# Tuning an antibody against a bacterial Big-1 domain protein

The target was a protein from Desulforhabdus amnigena containing a Big-1 (bacterial immunoglobulin-like) domain. Its site was a surface formed mostly by beta strands, together with a small helical stretch.

Target sequence: MMALDAGALPLSGTATFRRFSNGVNDVPIGAGVFNGGQVNFELPALSIIQVIVPLDSSTSPASETHVSGIAMSYQQKGKNYRAAATVTIGDAKGGSVSGATVHGMFSGATSDSVSGVTDGSGQITLNSSSTRQSGTWTFCVTDVVRAGWTYDQSANVKTCDSITTP

The binder was an antibody Fv. Below, its residues are marked HC (heavy chain) or LC (light chain) and numbered sequentially along each chain.

Starting design: VH: EVQLVESGPSLVKPSQTLSLTCSVTGDSVTSKIWNWIRKFPGNKLEFMGYIFPDGYIIYKPSLKSRISITRDTSKNQYFLQLNSVTAEDTATYYCARTIFRSGEFSFAMDYWGQGTSVTVSS VL: DIQMTQTTSSLSASLGDGITISCRASQDISNRLNWYQQKPDGTVKLLIYYASKLQSGVPSRFSGSGSGTDYSLTISNLEQEDIATYFCQQSRNIPATFGGGTKLEIK

A model of the two together, with the target as the first chain:
């Protein structure tokens, strides 16, 4: 049993092992998962083992979500007002995140608990209920859910925004 | 006036399920955010979970595998179930209402129940 | 999780004095800080929300201040009814987290 110690490098995920010996090369012989910065493997006699370690971001993984923007608007139909919040979900590398369920709440002029799924551009527009009162809405994201992803609330550019009707 | 009253057993054996009821008067369990909080010996308070007006639930992640929050809108009650309890679950359990404040995103617990003491012991 | 620290676990003061209770967060919470009072009988009240906003029905001798990671509750003109334990709580991130509490006694 041998160990590859990554030292201070922020490596995670699965290392794959390939064997090279006289007359035979590039033979897969196993995989290992990093534990405490180490991965263990077996070294066959008279062999050279290539350890292939995919590099993952250890500080800002691509599978992290956050709110990268909120844009507020309102619609007036006759005497009724309705607020809309367009939420943009991003990942740690500045990319857009589609297929994320965004949960949010409107408060103020109305009180609404709403949710929806981001489109291919990482956006979803969520709507309040209608009211005859002019006033202010505050909208806040309460959760962002995508299976296999982590919502990093601390990375949000904004979590809430407001709009006031004229 | 909003009032919250916790009810349930004061003694639960280890490995069993703790079940508590919060009875709400003066407001609807579907109009605000409702939560469970517990206070351990030594004054440590712990958030356990929220239930939102649309029925969406957010749990404290460390409890997620053994906690369930539900509600009964016809009785205006909401419930806590905590599975597989140990002595470390001995605490006073509170229900509370959580609201947004206009102009700011602020989850604040503006009405609390009196609390119900639960001991987990063999 | 955001850790909330109240370094003073108990305080003793005289009627009519002013006191300040400190609360520190392990990261910026952008004024998403609440203060609660728990009386000896177990009753809990919200005092301050959004760091400095006074909850309806709370006497004006209570005030909150701070920003970023450092927050304070100030009680002026202490009265007998102020005997309680005071908790801070952040609402920036889920799970909500509480300070360890500060017990106030009147001598």
């Amino acid at each position: 049993m041998m160990a590859l110690d990554a030292g201070a490098l922020p490596l995670s995920g699965t290392a794959t092992f390939r064997r090279f010996s006289n007359g035979v090369n590039d033979v897969p012989i196993g995989a290992g998962v990093f534990n405490g910065g180490q991965v263990n493997f077996e070294l066959p006699a008279l062999s050279i083992i290539q350890v292939i370690v995919p590099l993952d971001s250890s500080t800002s993984p691509a599978s992290e979500t956050h709110v990268s923007g909120i844009a507020m608007s309102y619609q007036q139909k006759g005497k009724n007002y309705r607020a809309a919040a367009t939420v943009t979900i991003g990942d740690a590398k500045g990319g857009s995140v589609s297929g994320a369920t965004v949960h949010g709440m409107f408060s103020g002029a109305t009180s609404d608990s709403v949710s929806g799924v981001t489109d291919g551009s990482g956006q979803i527009t969520l709507n309040s209920s209608s009211t005859r009162q002019s006033g202010t809405w505050t909208f806040c994201v309460t959760d962002v859910v995508r299976a296999g992803w982590t919502y990093d609330q601390s990375a949000n550019v904004k979590t809430c925004d407001s709009i006031t009707t004229p | 006036e909003v009032q919250l009253v916790e009810s349930g057993p004061s003694l639960v054996k280890p490995s069993q399920t703790l079940s508590l009821t919060c009875s709400v008067t003066g407001d609807s369990v579907t109009s605000k955010i409702w939560n469970w909080i517990r206070k351990f010996p030594g004054n440590k308070l712990e958030f356990m979970g929220y239930i939102f007006p649309d029925g969406y639930i957010i749990y404290k992640p460390s409890l997620k595998s053994r906690i369930s929050i539900t509600r009964d809108t016809s009785k205006n009650q909401y419930f806590l179930q905590l599975n597989s309890v140990t002595a470390e679950d001995t605490a006073t359990y509170y229900c509370a209402r959580t609201i947004f404040r206009s102009g700011e995103f602020s989850f604040a617990m503006d009405y609390w129940g009196q609390g119900t003491s639960v001991t987990v012991s063999s | 999780d955001i850790q909330m620290t109240q370094t003073t676990s108990s305080l003793s003061a005289s009627l009519g004095d002013g006191i300040t209770i400190s609360c520190r967060a392990s990261q910026d919470i952008s004024n998403r800080l609440n203060w609660y009072q728990q009386k000896p009988d177990g009753t809990v009240k919200l005092l301050i929300y959004y760091a400095s906003k006074l909850q309806s029905g709370v006497p004006s001798r209570f005030s909150g201040s701070g920003s970023g990671t450092d927050y304070s509750l100030t009680i002026s003109n202490l009265e007998q009814e102020d005997i309680a334990t005071y908790f801070c709580q952040q609402s920036r991130n889920i799970p909500a987290t509480f300070g360890g509490g500060t017990k106030l006694e009147i001598k």

Every structure and binding outcome here was computed, and none came from an assay. A script chose the mutations, building each candidate on the baseline, meaning the best design up to that point.

1. The first candidate changed HC Phe52 to Tyr and HC Asp54 to Gln, both in CDR-H2. Phe52 had rested against target Met105 and Thr142, and Asp54 against target Ser113. With this pair included, the binder was predicted to fall far short of the baseline, and the starting design stayed. No reliable pose emerged. An added hydroxyl may have crowded a snug spot, or the longer, uncharged Gln may have fitted badly, but the two effects could not be separated.

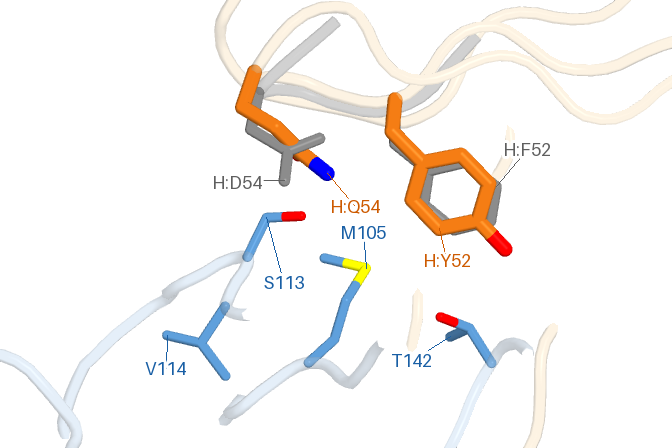
HC Phe52 to Tyr and HC Asp54 to Gln, overlaid on the earlier pose near target Met105, Ser113 and Thr142, with old side chains gray, new ones orange and target residues blue. Throughout, dashed lines are the polar contacts of just the one model drawn; only those that persist from model to model count as bonds in the text.

2. Next came HC Gly103 to Gln in CDR-H3 and LC Asn93 to Gln in CDR-L3. Gly103 had no lasting contact, while Asn93 lay against target Gln153 and hydrogen-bonded to target Ser154. The predicted outcome was looser binding than the baseline, and both mutations were dropped. Gln103 found no steady partner, and Gln93 only grazed Ser154. LC Gln27 and LC Ile94 lost hydrogen bonds to the target, although HC Ser102 and LC Arg92 each gained one. The longer amide at LC 93 may have disturbed the fit against the helix, though losing the flexible glycine could also have mattered.

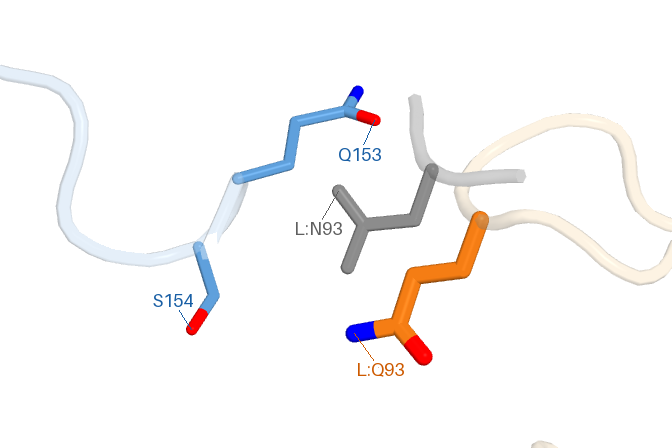
LC Asn93 to Gln beside target Gln153 and Ser154.

3. LC Pro95 to Leu replaced a CDR-L3 residue that had no steady hold on the target. Its predicted effect on binding was an improvement, and this became the baseline. Leu95 made no steady contact either, but others shifted. HC Phe100 moved from target Ser107 to Thr142, HC Phe105 reached target Gln153, and the LC Arg92 backbone bonded to Gln153. LC Gln27 lost its bond to target Ser154, and LC Asn93 drew back from Gln153. Removing proline's rigid ring perhaps let the loops settle differently.

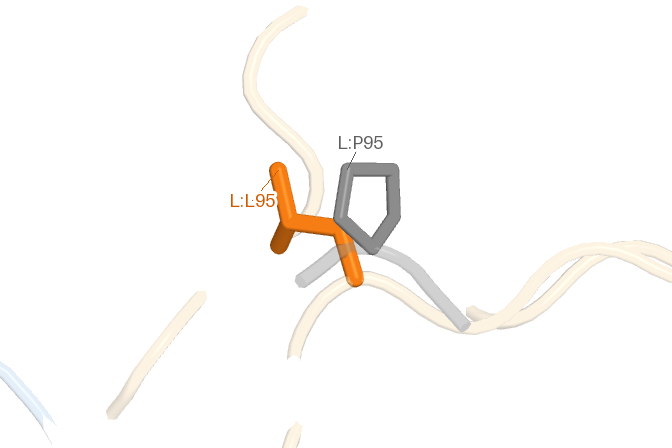
LC Pro95 to Leu, with no target residue near enough to be drawn.

4. HC Ile58 to Leu altered a CDR-H2 side chain that leaned on target Asp143. With Leu in place, the binder was expected to track the baseline closely, and Ile was retained. Leu58 touched the same aspartate, suggesting that either branching pattern could supply this contact.

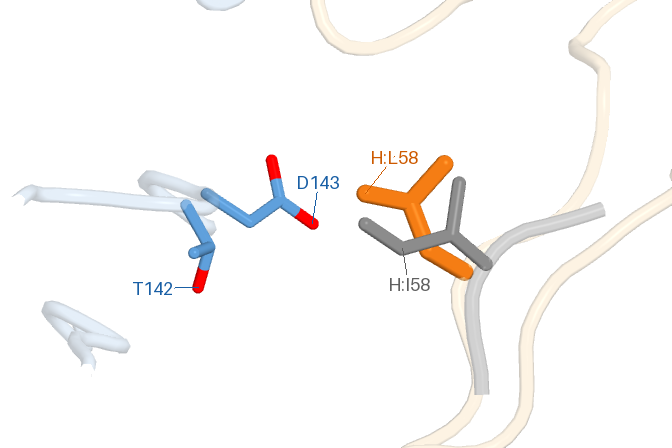
HC Ile58 to Leu near target Thr142 and Asp143.

5. This candidate paired HC Ile57 to Val with LC Asn93 to Leu. Ile57, in CDR-H2, had no regular contact, and Asn93 by now only brushed target Gln153. The prediction was tighter binding than the baseline, so both mutations were carried forward. Leu93 nestled against target Gln153 and Ser154, Val57 stayed out of the interface, and HC Phe100 let go of target Thr142. Polar residues have carbon surfaces too, and a leucine covering them was a plausible source of the gain, although neither mutation was tried alone.

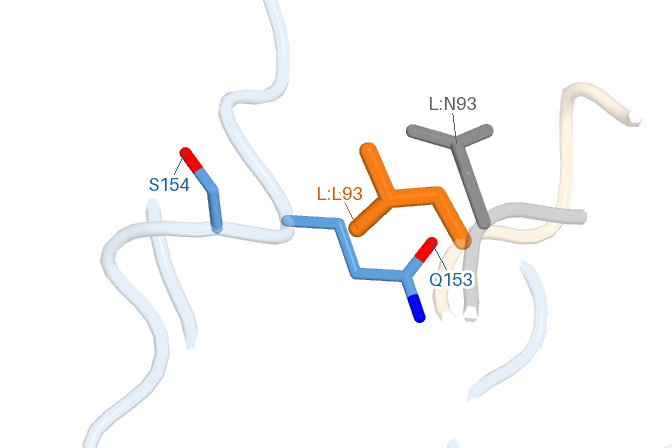
LC Asn93 to Leu beside target Gln153 and Ser154.

6. HC Tyr56 to Ala removed a CDR-H2 ring that lay against target His103 and Asp143 and hydrogen-bonded to the aspartate. The computed effect was a large reduction in binding, and the baseline stood. The complex could no longer be placed with confidence. Alanine offered neither a broad surface nor a hydroxyl, and either loss might have been responsible.

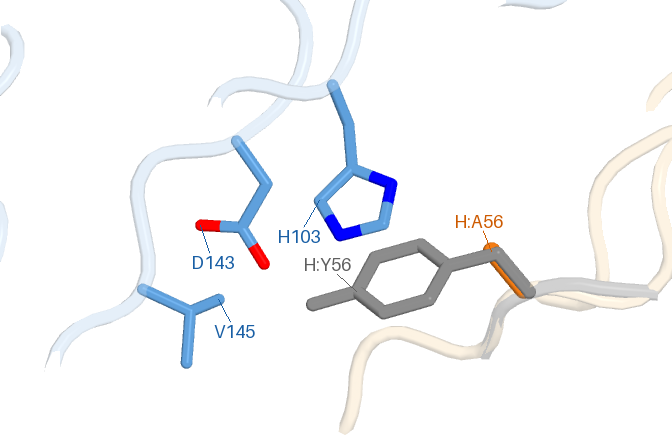
HC Tyr56 to Ala, overlaid on the earlier pose near target His103, Asp143 and Val145.

7. HC Ile33 to Phe in CDR-H1 was combined with HC Pro53 to Met in CDR-H2. Ile33 had pressed on target Met105, while Pro53 just skimmed target Ser113. Carrying both, the binder was predicted to underperform the baseline by a wide margin, and neither was kept. There was no trustworthy pose to inspect. Two larger side chains may have overfilled the space around Met105, or CDR-H2 may have needed proline to hold its shape.

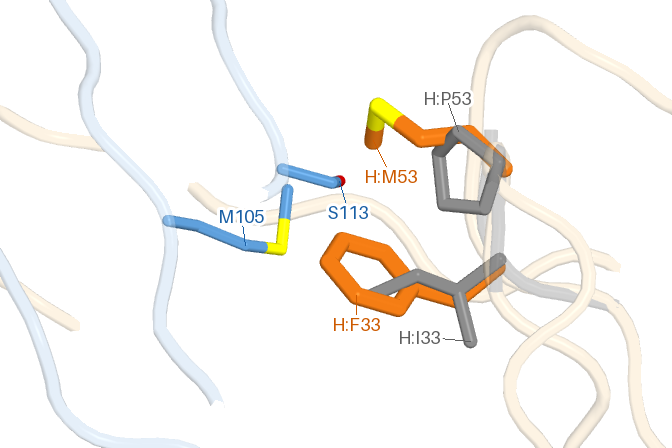
HC Ile33 to Phe and HC Pro53 to Met, overlaid on the earlier pose near target Met105 and Ser113.

8. HC Phe105 to Gly took away a CDR-H3 ring that touched target Gln153, Thr159 and Cys160. The modelled result was tighter binding, making this the new baseline. Gly105 barely reached target Thr138, Cys140 and Cys160, but its neighbors did more. HC Phe100 met target Phe106, HC Phe107 settled on target Cys140, and the HC Gly103 backbone hydrogen-bonded to target Thr138. Despite its own contacts, the bulky ring had probably kept the rest of the loop from lying close to the strands.

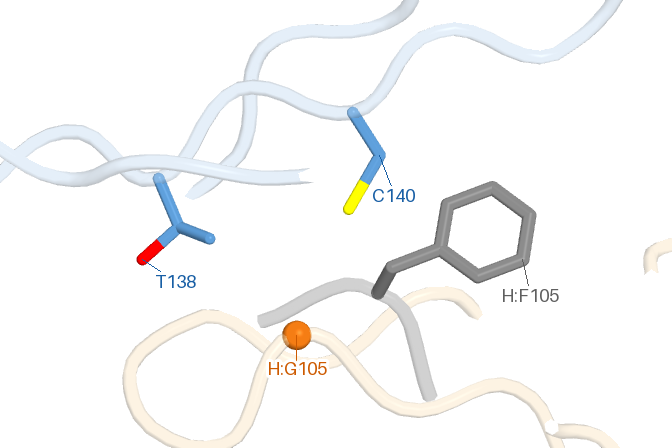
HC Phe105 to Gly near target Thr138 and Cys140, with the old binder overlaid on the new pose.

9. HC Ile33 to Leu changed the CDR-H1 residue resting on target Met105. Judged against the baseline, its predicted effect was about neutral, and Ile stayed. Leu33 kept the methionine contact, while HC Phe107 slipped off target Cys140 and LC Leu93 off target Ser154. An aliphatic side chain of this size seemed sufficient beside the nonpolar methionine.

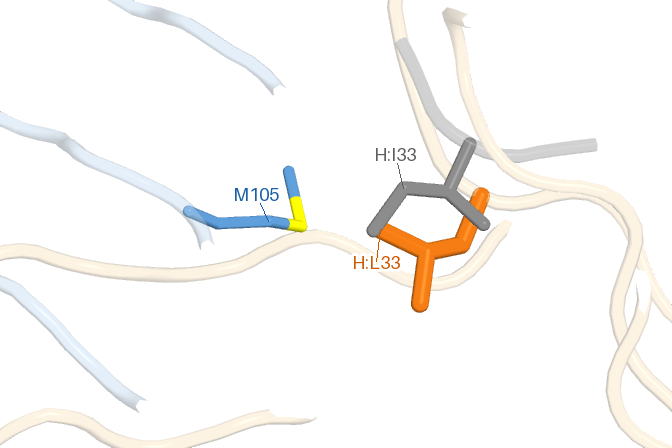
HC Ile33 to Leu beside target Met105.

10. The next pair was HC Pro53 to Arg and HC Phe100 to Tyr. Pro53 now touched target Met105. Phe100 spread across target Met105, Phe106, Ser107, Thr138 and Cys140, with a backbone hydrogen bond to Ser107. With both mutations present, the binder was expected to trail the baseline badly, and they were discarded. No dependable pose was found. A long, charged arginine beside methionine or a hydroxyl on a closely surrounded ring could each have been costly, so neither could be singled out.

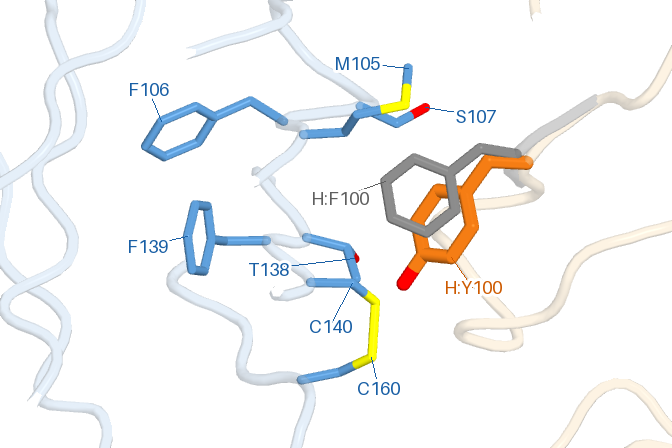
HC Phe100 to Tyr, overlaid on the earlier pose near target Met105, Phe106, Ser107, Thr138 and Cys140.

11. LC Ile94 to Leu changed a CDR-L3 residue whose backbone hydrogen-bonded to target Gln153. The prediction was much looser binding than the baseline, so Ile remained. Leu94 kept that bond and added a contact with target Thr142, while HC Phe107 left target Cys140. These contacts did not explain so large a drop, since candidate 9 had lost the same Phe107 contact at little cost. Isoleucine's branch near the backbone may have helped shape the loop.

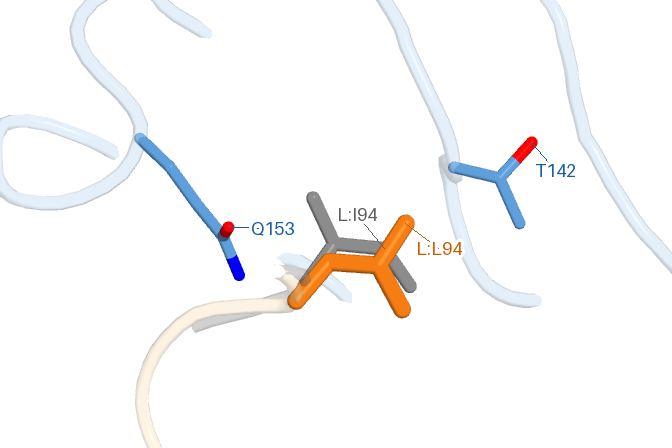
LC Ile94 to Leu near target Thr142 and Gln153.

12. LC Leu93 to Pro replaced the side chain covering target Gln153 and Ser154. The effect on computed binding was a steep reduction, and the baseline was unchanged. Pro93 reached only Gln153, and LC Arg92 lost its backbone bond to that residue, although LC Ile94 picked up target Thr142. Proline's short, constrained ring probably covered less of the helix and bent the neighboring backbone away from it.

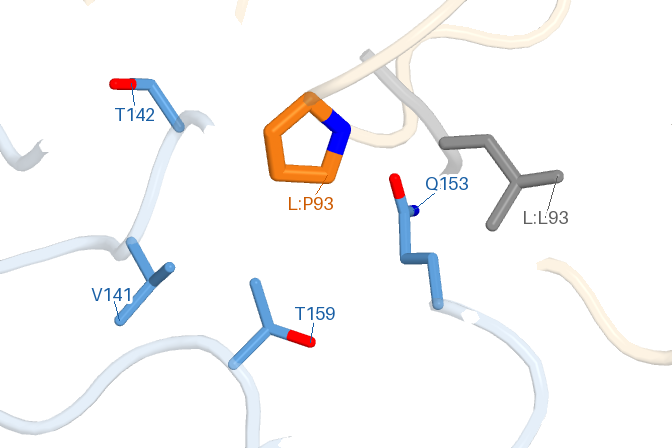
LC Leu93 to Pro near target Thr142 and Gln153, with the old binder overlaid on the new pose.

13. HC Tyr56 to Leu revisited the ring that lay on target His103 and hydrogen-bonded to target Asp143. With Leu there, the binder was predicted to lag far behind the baseline, and Tyr stayed. The pose was too uncertain to read. Leucine offered more bulk than alanine, but apparently could not stand in for a flat ring with a polar tip.

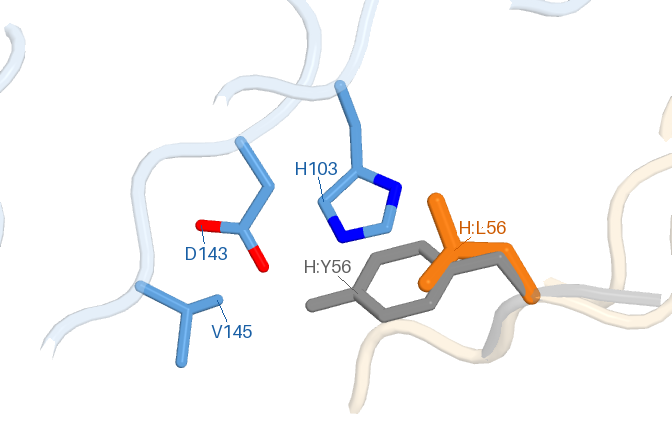
HC Tyr56 to Leu, overlaid on the earlier pose near target His103, Asp143 and Val145.

14. HC Tyr56 to Phe removed only the hydroxyl from that same partner of target His103 and Asp143. The modelled outcome was far looser binding than the baseline, and Tyr was kept. Once again, no convincing pose formed. Since Ala, Leu and Phe all lacked the hydroxyl, its hydrogen bond to the Asp143 carboxylate was the likeliest requirement.

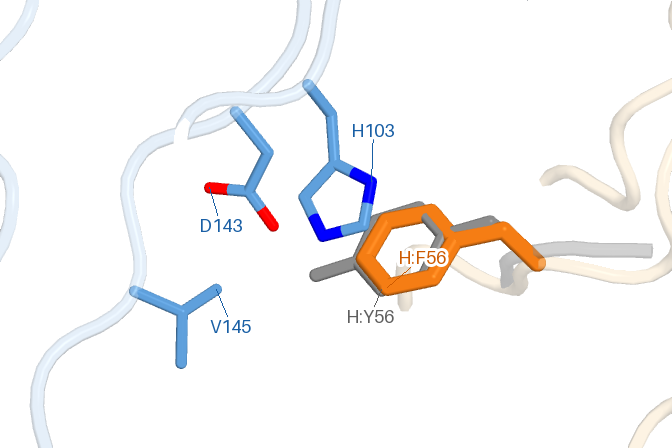
HC Tyr56 to Phe, overlaid on the earlier pose near target His103, Asp143 and Val145.

The best design overall was candidate 8, carrying HC Ile57 to Val, HC Phe105 to Gly, LC Asn93 to Leu and LC Pro95 to Leu. It was predicted to bind far better than the starting design, with a confidently modelled interface.

Final design: VH: EVQLVESGPSLVKPSQTLSLTCSVTGDSVTSKIWNWIRKFPGNKLEFMGYIFPDGYVIYKPSLKSRISITRDTSKNQYFLQLNSVTAEDTATYYCARTIFRSGEGSFAMDYWGQGTSVTVSS VL: DIQMTQTTSSLSASLGDGITISCRASQDISNRLNWYQQKPDGTVKLLIYYASKLQSGVPSRFSGSGSGTDYSLTISNLEQEDIATYFCQQSRLILATFGGGTKLEIK

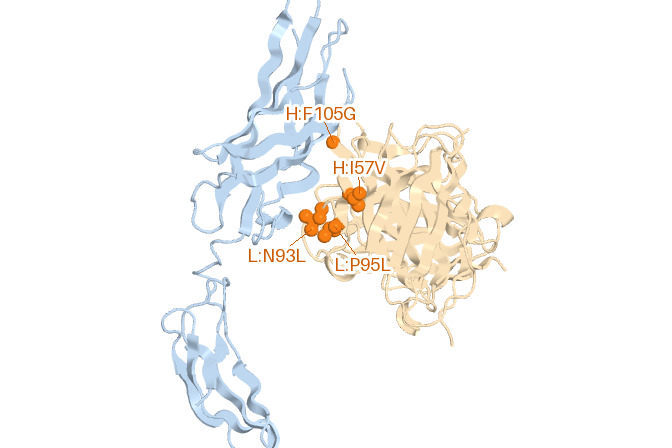
The whole final complex, with the target pale blue, the binder pale orange and side chains that differ from the start as orange spheres.

On the target's strands, the predictions favored Tyr at HC 56 against His103 and Asp143, with Ile or Leu at HC 58 beside it. Target Met105 suited a nonpolar surround of Ile or Leu at HC 33, together with HC Phe52, Pro53 and Phe100. CDR-H3 did best with Gly at HC 105, which appeared to let HC Phe100, Gly103 and Phe107 lie against the surface around target Thr138 and Cys140. At the target's Gln153 and Ser154 helix, the preferred arrangement was LC Leu93, flanked by backbone hydrogen bonds from LC Arg92 and Ile94, with Leu rather than Pro at LC 95.

The predictions argued against losing the HC Tyr56 hydroxyl, or placing Pro at LC 93 or Leu at LC 94. They also disfavored larger or more polar side chains around target Met105, though those mutations were only tried in pairs.